Researcher: The target is a MerR-family DNA-binding transcriptional regulator from Caulobacteraceae, possibly just one domain of it.

Target sequence: MASCGPVHAVVSISRLAEITGVTPRALRHYEDVGLIRPLRSAAGVRLFTPDQCELASRIVLLRRCDLSLDEIRDVLAGAPSEDDRATRLRDVLERKAADLSRTLEVVNAALAGNSPVETQDRRQAA

Starting nanobody: EVQLVESGGGLVQPGGSLRLSCTTSTSLYMIDTIGWYRQAPGKQRELVASINLLWLKKYADSMKGRFTISRDNARNTVFLEMNNLTTEDTAVYYCNAQTQGAGGGAQDYWGQGTQVTVSS

Predicted starting complex, target first:
């Protein structure tokens, strides 16, 4: 059996962008705002360890769930265990799903020719 | 391409426990969802448990409380701990990995399976 690939192997920003489906510019932005911290080669080239690849992949998925970078930072803040982090994340995602469902109701009402304000008025207005 | 190798199957008595392992040829962060399915003779393949990249786990209703999925990213390995086994758990257990390809195409990869036999 071939060995599992080297778990400590590093990947380039171009390769990680390809894997995660975002641009290298997005990954550089996540570094600029402190969400990821790749290593640098002697020539200054970004090198992503497996841990940073995992972190970047999670950030990309959370962005696709419509979380802001600040919300992502809060979710990724330290927790005593993976189970505790998963519980926090589930709570955040459930709230986001509820928010998106309400937004979807407004969009659907508008498409059906109903007033989006009527949907909003059934609950406390902001 | 992702290669999956299962191990840990075997013969166990009712009430016993087994731990299955699935080792992947690629880092787990490149896999969106990884987990276990099983197929008993004459039955359709069914989900047992899965874990996604965001640490979220899913179990089939009949396995809740008895089976636990976990992962070890450093070893590219996913585990299924099976407790309180009954003869109805006898099946071939398959590791499955789901990836999202460039352009949005999903791909499934399957291992060869490992036999679990629960027999008195």
């Amino acid at each position: 059996m071939a060995s599992c690939g080297p778990v400590h192997a590093v990947v380039s920003i171009s390769r990680l962008a390809e894997i995660t489906g975002v641009t290298p510019r997005a990954l550089r932005h996540y570094e600029d705002v402190g969400l990821i911290r790749p290593l640098r080669s002697a020539a200054g080239v970004r090198l992503f360890t497996p841990d940073q690849c995992e972190l970047a992949s999670r950030i990309v998925l959370l962005r696709r769930c419509d979380l802001s970078l600040d919300e992502i930072r809060d979710v990724l803040a330290g927790a005593p265990s993976e189970d505790d982090r998963a519980t926090r994340l589930r709570d955040v995602l459930e709230r986001k799903a509820a928010d998106l469902s309400r937004t979807l109701e407004v969009v659907n009402a508008a498409l059906a020719g109903n007033s989006p304000v009527e949907t909003q008025d059934r609950r406390q207005a902001a | 391409e992702v290669q999956l190798v299962e191990s840990g199957g075997g013969l166990v008595q009712p009430g016993g426990s087994l731990r299955l392992s699935c080792t992947t040829s690629t880092s787990l962060y490149m896999i969106d969802t990884i987990g276990w399915y099983r197929q008993a003779p004459g039955k359709q393949r069914e989900l047992v448990a899965s874990i996604n990249l965001l640490w979220l786990k899913k179990y089939a209703d009949s396995m809740k409380g008895r089976f636990t999925i976990s992962r070890d990213n450093a070893r590219n390995t996913v585990f299924l701990e099976m407790n309180n086994l009954t003869t109805e758990d006898t099946a071939v257990y398959y590791c499955n990995a789901q990836t999202q390809g460039a352009g949005g195409g999903a791909q499934d990869y399957w291992g060869q399976g490992t036999q679990v036999t629960v027999s008195s």

How does the nanobody sit?

Modeller: It lies mainly against helices. Numbering sequentially rather than by an antibody scheme, its CDR1 residues Tyr29 and Met30 meet the target's Cys53, Glu54 and Ile19. Its CDR2 stretch from Leu53 to Leu56 covers a mixed charged and hydrophobic surface around target Arg58, Leu61 and Leu89. In the framework, Asn73 hydrogen-bonds to target Glu54, and Arg71 sits near the like-charged target Arg58. All structures and binding effects here are computed estimates, untested by experiment.

Researcher: With that design as the baseline, what does G105N do in CDR3?

Modeller: Gly105 has no stable contact with the target. The predicted effect is neutral. Asparagine finds no partner either, and the starting design remains the baseline.

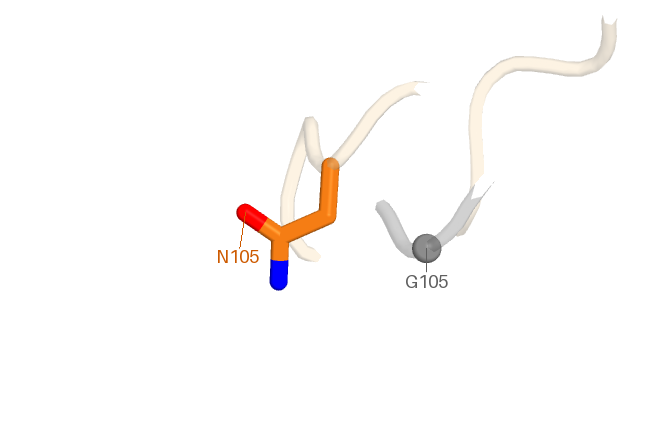
G105N, with no target residue near enough to draw; close-ups show old side chains in gray, new ones in orange and target residues in blue. Throughout, dashed lines are the polar contacts of just the one model drawn; a bond that most other predictions lack is treated as absent in the text.

Researcher: What about L53E/L54Y in CDR2?

Modeller: Leu53 lies against target Ser57 and Arg58, with a backbone hydrogen bond to the latter. Leu54 touches target Arg58, Leu61, Leu62 and Leu89. The variant underperforms in silico and cannot be placed reliably. A charge and a bulky polar ring may suit this leucine-rich patch poorly, though their effects can't be separated.

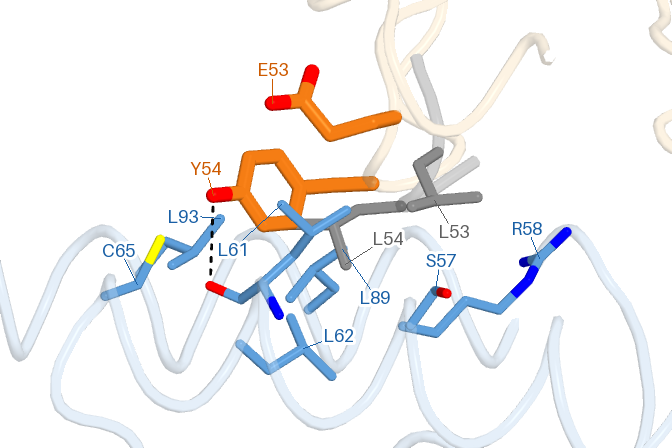
L53E/L54Y near target Ser57, Arg58, Leu61, Leu62 and Leu89.

Researcher: And W55H/G104S?

Modeller: Trp55 in CDR2 rests on target Arg58, Glu82, Arg85 and Leu89, while Gly104 in CDR3 has no lasting contact. The pair is predicted to improve binding and becomes the baseline. His55 hydrogen-bonds to target Arg58 and touches Glu82; Ser104 stays free. The pose shifts, giving binder Tyr29 a backbone hydrogen bond to target Ser57 and taking binder Arg71 away from target Arg58. A smaller polar ring and less repulsion could both help, but neither edit is isolated.

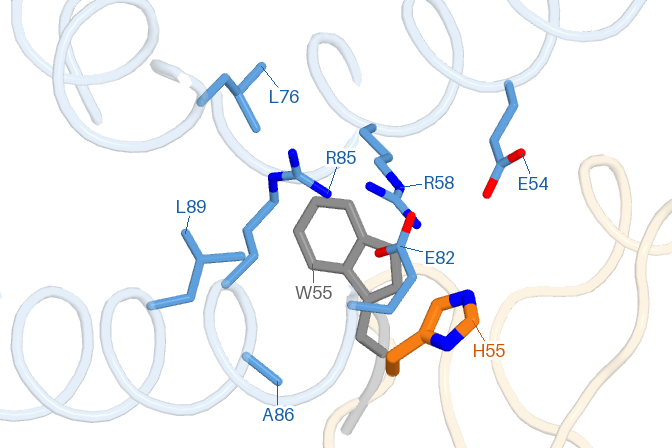
W55H among target Arg58, Glu82, Arg85 and Leu89.

Researcher: How does L53W fare?

Modeller: Leu53 still sits against target Ser57 and Arg58. Tryptophan is predicted to diminish binding sharply, and no dependable pose emerges. Its double ring is probably too large to fit against this helix.

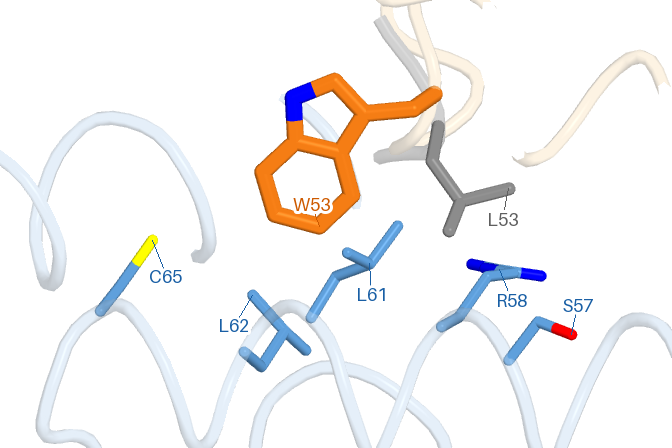
L53W beside target Ser57, Arg58 and Leu61.

Researcher: What happens with M30E/Q100I?

Modeller: Met30 in CDR1 touches target Ile19, and Gln100 in CDR3 only grazes target Ile19, Thr20, Ser57 and Arg64. The predicted effect is strongly positive, so both edits enter the baseline. Glu30 keeps the Ile19 contact and forms a salt bridge with target Arg15. Ile100 settles against target Thr20 and Ser57, its backbone hydrogen-bonding to Arg64. Binder Asp32, Leu53 and Leu56 also gain contacts with target Leu61, Glu54 and Leu89, respectively. Charge pairing and closer packing plausibly both contribute.

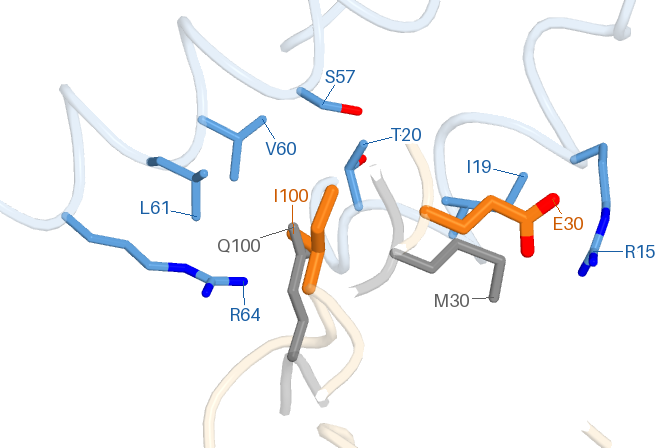
M30E/Q100I with target Arg15, Ile19, Thr20, Ser57 and Arg64.

Researcher: What does K57Y do at the end of CDR2?

Modeller: Lys57 only brushes target Asp83 and Arg90. Predicted binding is essentially unchanged, and the baseline stands. Tyrosine skims the same residues, suggesting that this position contributes little here.

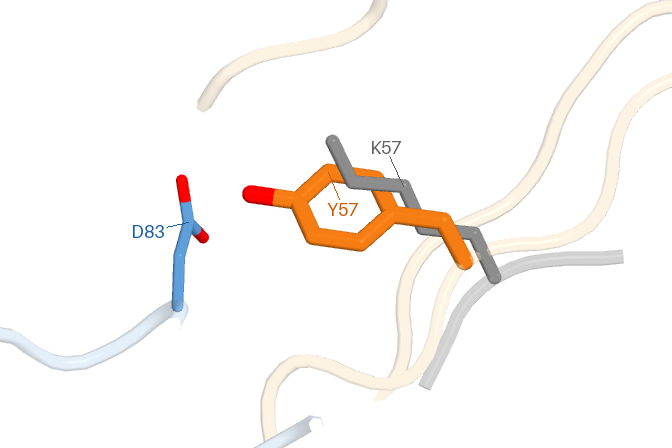
K57Y near target Asp83.

Researcher: And L53F?

Modeller: Leu53 now contacts target Glu54, Ser57, Arg58 and Leu61, with a backbone hydrogen bond to Arg58. The variant underperforms badly in silico, with no trustworthy placement. Together with the tryptophan result, this suggests that hydrophobicity is not enough and the site needs leucine's smaller, more flexible shape.

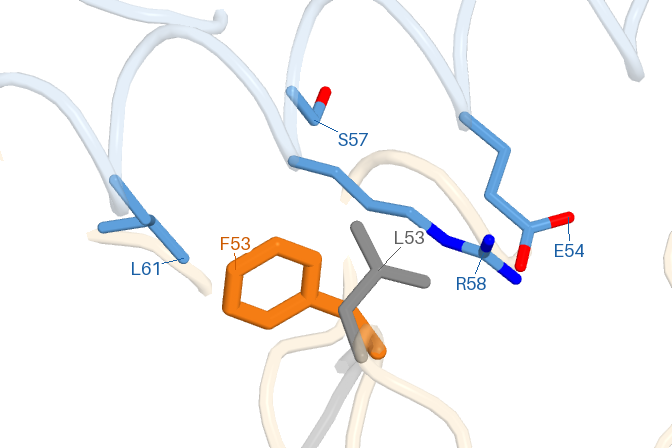
L53F against target Glu54, Ser57, Arg58 and Leu61.

Researcher: What about Y29S/D32A in CDR1?

Modeller: Tyr29 covers target Pro50, Cys53 and Glu54 and bonds through its backbone to Ser57, while Asp32 touches target Leu61. These edits are predicted to impair binding. Ser29 keeps Glu54 and the backbone bond but loses Pro50 and Cys53; Ala32 still reaches Leu61. Binder Leu54 also loses target Leu61, and binder Leu56 loses target Leu89. Removing the ring may loosen the whole interface, although D32A could share the cost.

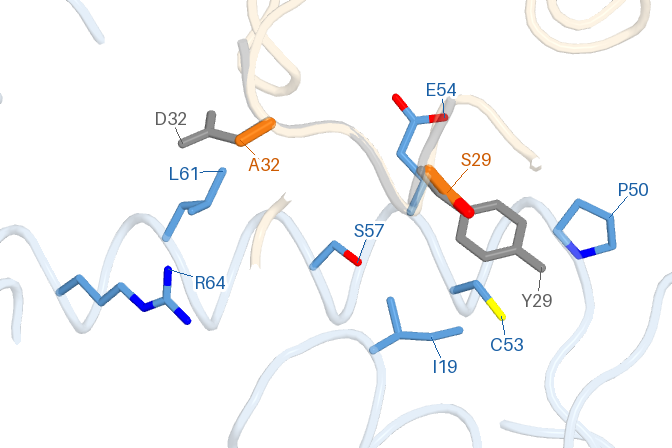
Y29S/D32A with target Pro50, Cys53, Glu54, Ser57 and Leu61.

Researcher: How about L54F/I100L?

Modeller: Leu54 sits among target Arg58, Leu61, Leu62 and Leu89. Ile100 meets target Thr20 and Ser57, with its backbone bonded to Arg64. The predicted effect is strongly negative. Phe54 keeps the same neighbors. Leu100 keeps Thr20 and Ser57 and adds Leu61, but the Arg64 bond disappears, and binder Leu53 loses target Glu54. Isoleucine's branching next to the backbone may help position CDR3, though the phenylalanine could also matter.

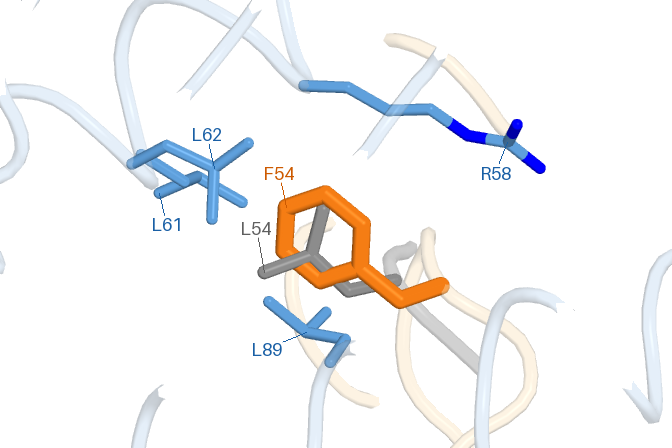
L54F among target Arg58, Leu61, Leu62 and Leu89.

Researcher: And E30T/A102G?

Modeller: Glu30 pairs with target Arg15 and touches Ile19, while Ala102 in CDR3 rests on target Gly21. This variant underperforms the baseline in silico. Thr30 retains Ile19 without the salt bridge, and Gly102 makes only glancing contacts. Either the missing charge or a looser loop could be responsible.

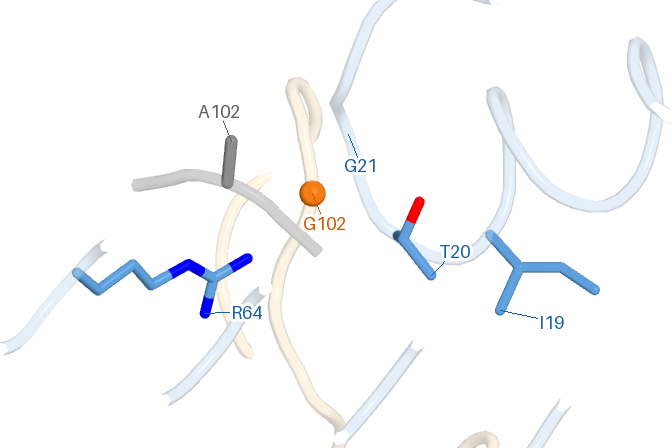
A102G near target Ile19, Thr20, Gly21 and Arg64.

Researcher: What does L28F do in CDR1?

Modeller: Leu28 has no persistent contact with the target. The edit is predicted to boost binding and joins the baseline. Phe28 lies against target Glu54, which binder Leu53 no longer touches. The broad ring probably covers a part of the glutamate side chain that leucine at position 28 misses.

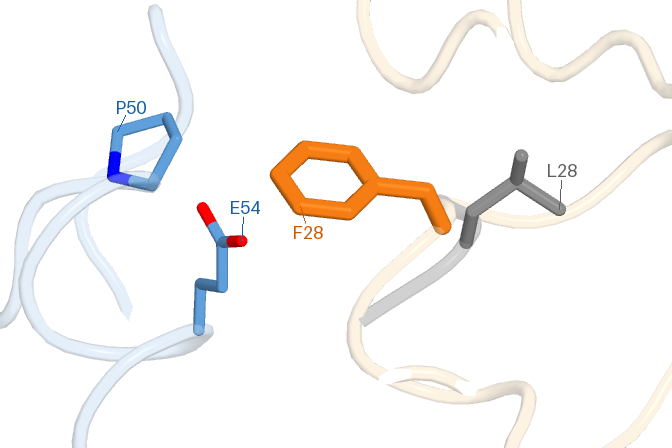
L28F beside target Pro50 and Glu54.

Researcher: What about L54M/S104G?

Modeller: Leu54 contacts target Arg58, Leu61, Leu62 and Leu89, and Ser104 has no regular partner. Together the edits are predicted to impair binding severely. Met54 loses Leu61 while keeping the rest, and Gly104 remains free. Unbranched methionine may fill the patch less well, but glycine could also make CDR3 more mobile.

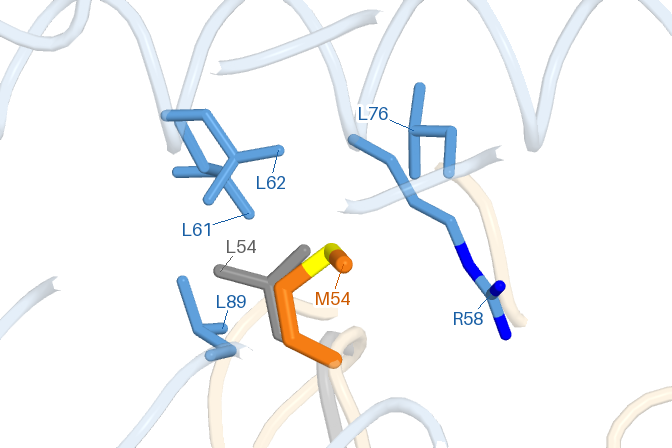
L54M with target Arg58, Leu61, Leu62 and Leu89.

Researcher: And F28L/S104D?

Modeller: Phe28 rests on target Glu54, while Ser104 makes no steady contact. The predicted effect is negative. Neither new residue engages the target, although binder Leu53 regains target Glu54. That fits the earlier benefit of the ring, with aspartate's own effect unresolved.

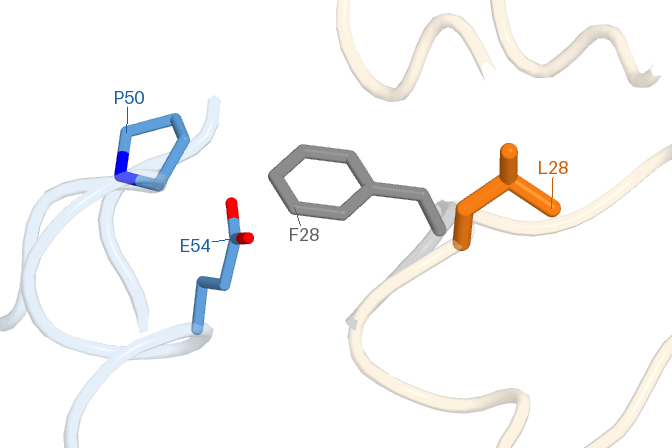
F28L near target Pro50 and Glu54.

Researcher: How does E30I fare?

Modeller: Glu30 holds the salt bridge to target Arg15 and leans on Ile19. Isoleucine is predicted to diminish binding greatly, leaving the pose uncertain. This single edit supports a role for the charge. Since methionine and threonine both allow a pose without it, isoleucine's shape may be an additional problem.

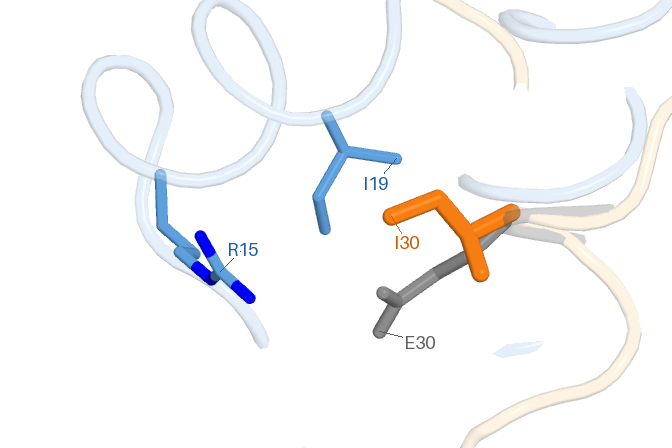
E30I laid onto the earlier design's pose, beside target Arg15 and Ile19.

Researcher: What happens with F28Y/L54F?

Modeller: Phe28 touches target Glu54, and Leu54 occupies the patch of target Arg58, Leu61, Leu62 and Leu89. The variant performs about level with the baseline in silico and is not carried forward. Tyr28 adds a hydrogen bond to Glu54, and Phe54 preserves leucine's contacts. Phenylalanine therefore looks tolerable at 54, pointing to I100L as the earlier liability, unless tyrosine is masking a cost here.

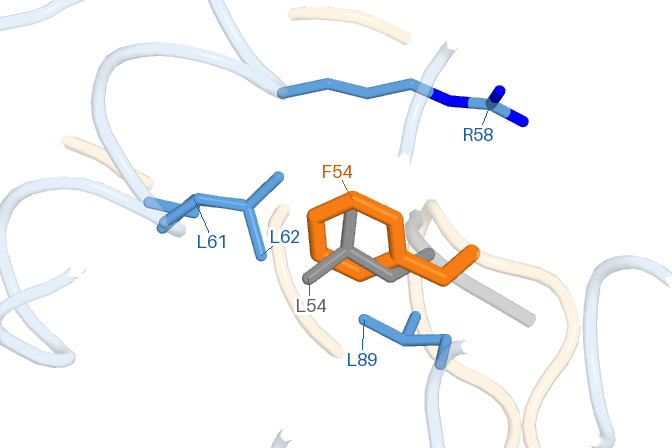
L54F against target Arg58, Leu61, Leu62 and Leu89.

Researcher: And Y29I/I100K?

Modeller: Tyr29 spans target Pro50, Cys53 and Glu54, and Ile100 meets target Thr20 and Ser57. Their backbones bond to target Ser57 and Arg64, respectively. In silico, the variant underperforms by a wide margin. Ile29 retains only Cys53, and Lys100 disengages. Binder Asp32 and Leu56 also lose target Leu61 and Leu89. Lost ring coverage and a positive charge near Arg64 are both plausible causes.

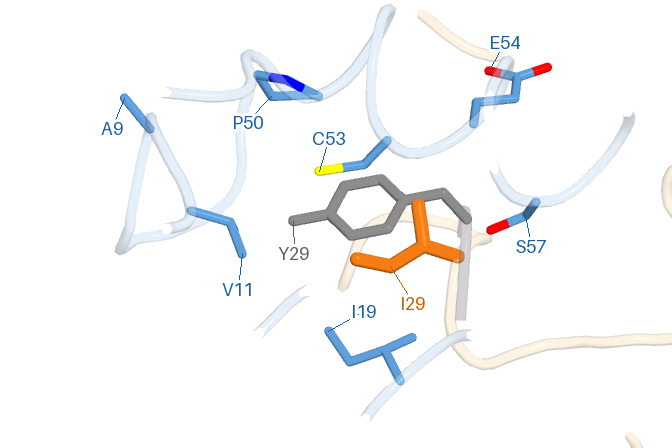
Y29I near target Pro50, Cys53, Glu54 and Ser57.

Researcher: What does L56A do?

Modeller: Leu56 in CDR2 nestles against target Ala86 and Leu89. The predicted effect is markedly negative. Alanine makes no stable contact, presumably because its methyl group is too short to reach this hydrophobic surface.

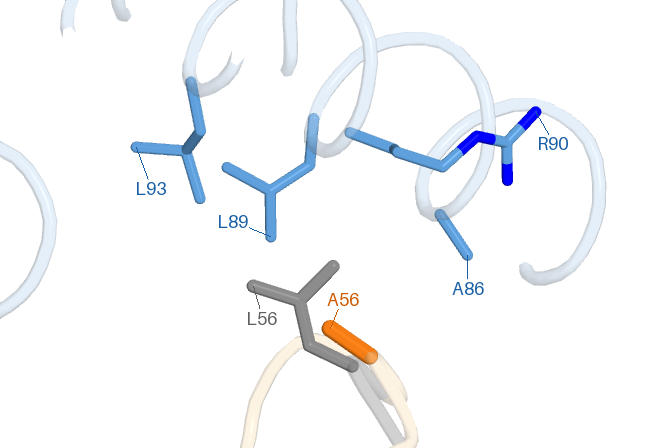
L56A facing target Ala86, Leu89, Arg90 and Leu93.

Researcher: And L54S?

Modeller: Leu54 lies between target Arg58, Leu61, Leu62 and Leu89. Serine is predicted to impair binding heavily, and the nanobody has no well-defined pose. A small polar side chain probably leaves unfilled a hydrophobic patch that leucine or phenylalanine can cover.

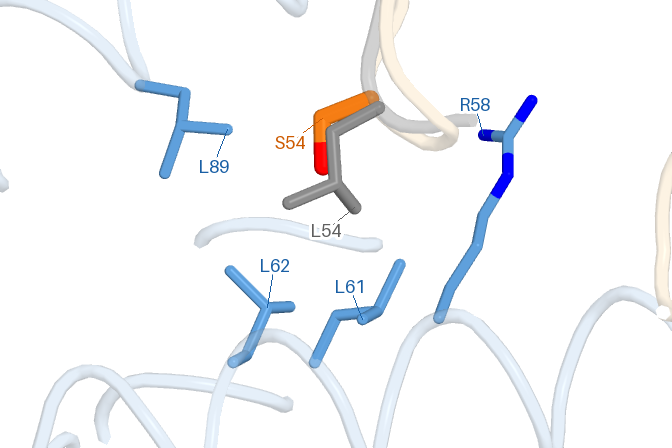
L54S laid onto the earlier design's pose, with target Arg58, Leu61, Leu62 and Leu89.

Researcher: Which design comes out best overall?

Modeller: The one carrying L28F/M30E/W55H/Q100I/G104S, which far outperforms the starting design in silico.

Final sequence: EVQLVESGGGLVQPGGSLRLSCTTSTSFYEIDTIGWYRQAPGKQRELVASINLLHLKKYADSMKGRFTISRDNARNTVFLEMNNLTTEDTAVYYCNAQTIGAGSGAQDYWGQGTQVTVSS

Its interface is predicted with confidence. In this model binder Lys57 forms a salt bridge with target Asp83, and binder Gly101 makes a backbone-to-backbone hydrogen bond with target Ile19. Binder His55 touches target Glu82 without the earlier bond to Arg58.

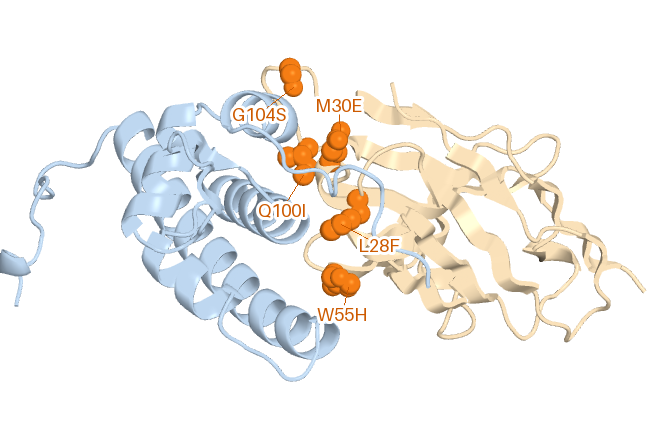
The final complex, with the target in pale blue, the binder in pale orange and side chains that differ from the start as orange spheres.

Researcher: So what does this target want from a binder?

Modeller: The predictions favor a hydrophobic CDR2 of the right shape: Leu53 against target Ser57, Arg58 and Leu61, leucine or possibly phenylalanine at 54 in the target's leucine patch, and Leu56 reaching target Ala86 and Leu89. In CDR1 they favor an aromatic ring at 28 over target Glu54 and glutamate at 30 opposite target Arg15. Evidence from paired edits also supports Tyr29 over target Pro50 and Cys53, His55 beside target Glu82, and Ile100 against target Thr20 and Ser57, with its backbone bonded to Arg64.

They disfavor large rings at binder position 53, small side chains at 54 or 56, and loss of the acid at 30. With less certainty, they argue against methionine at 54 and against replacing Tyr29 or Ile100.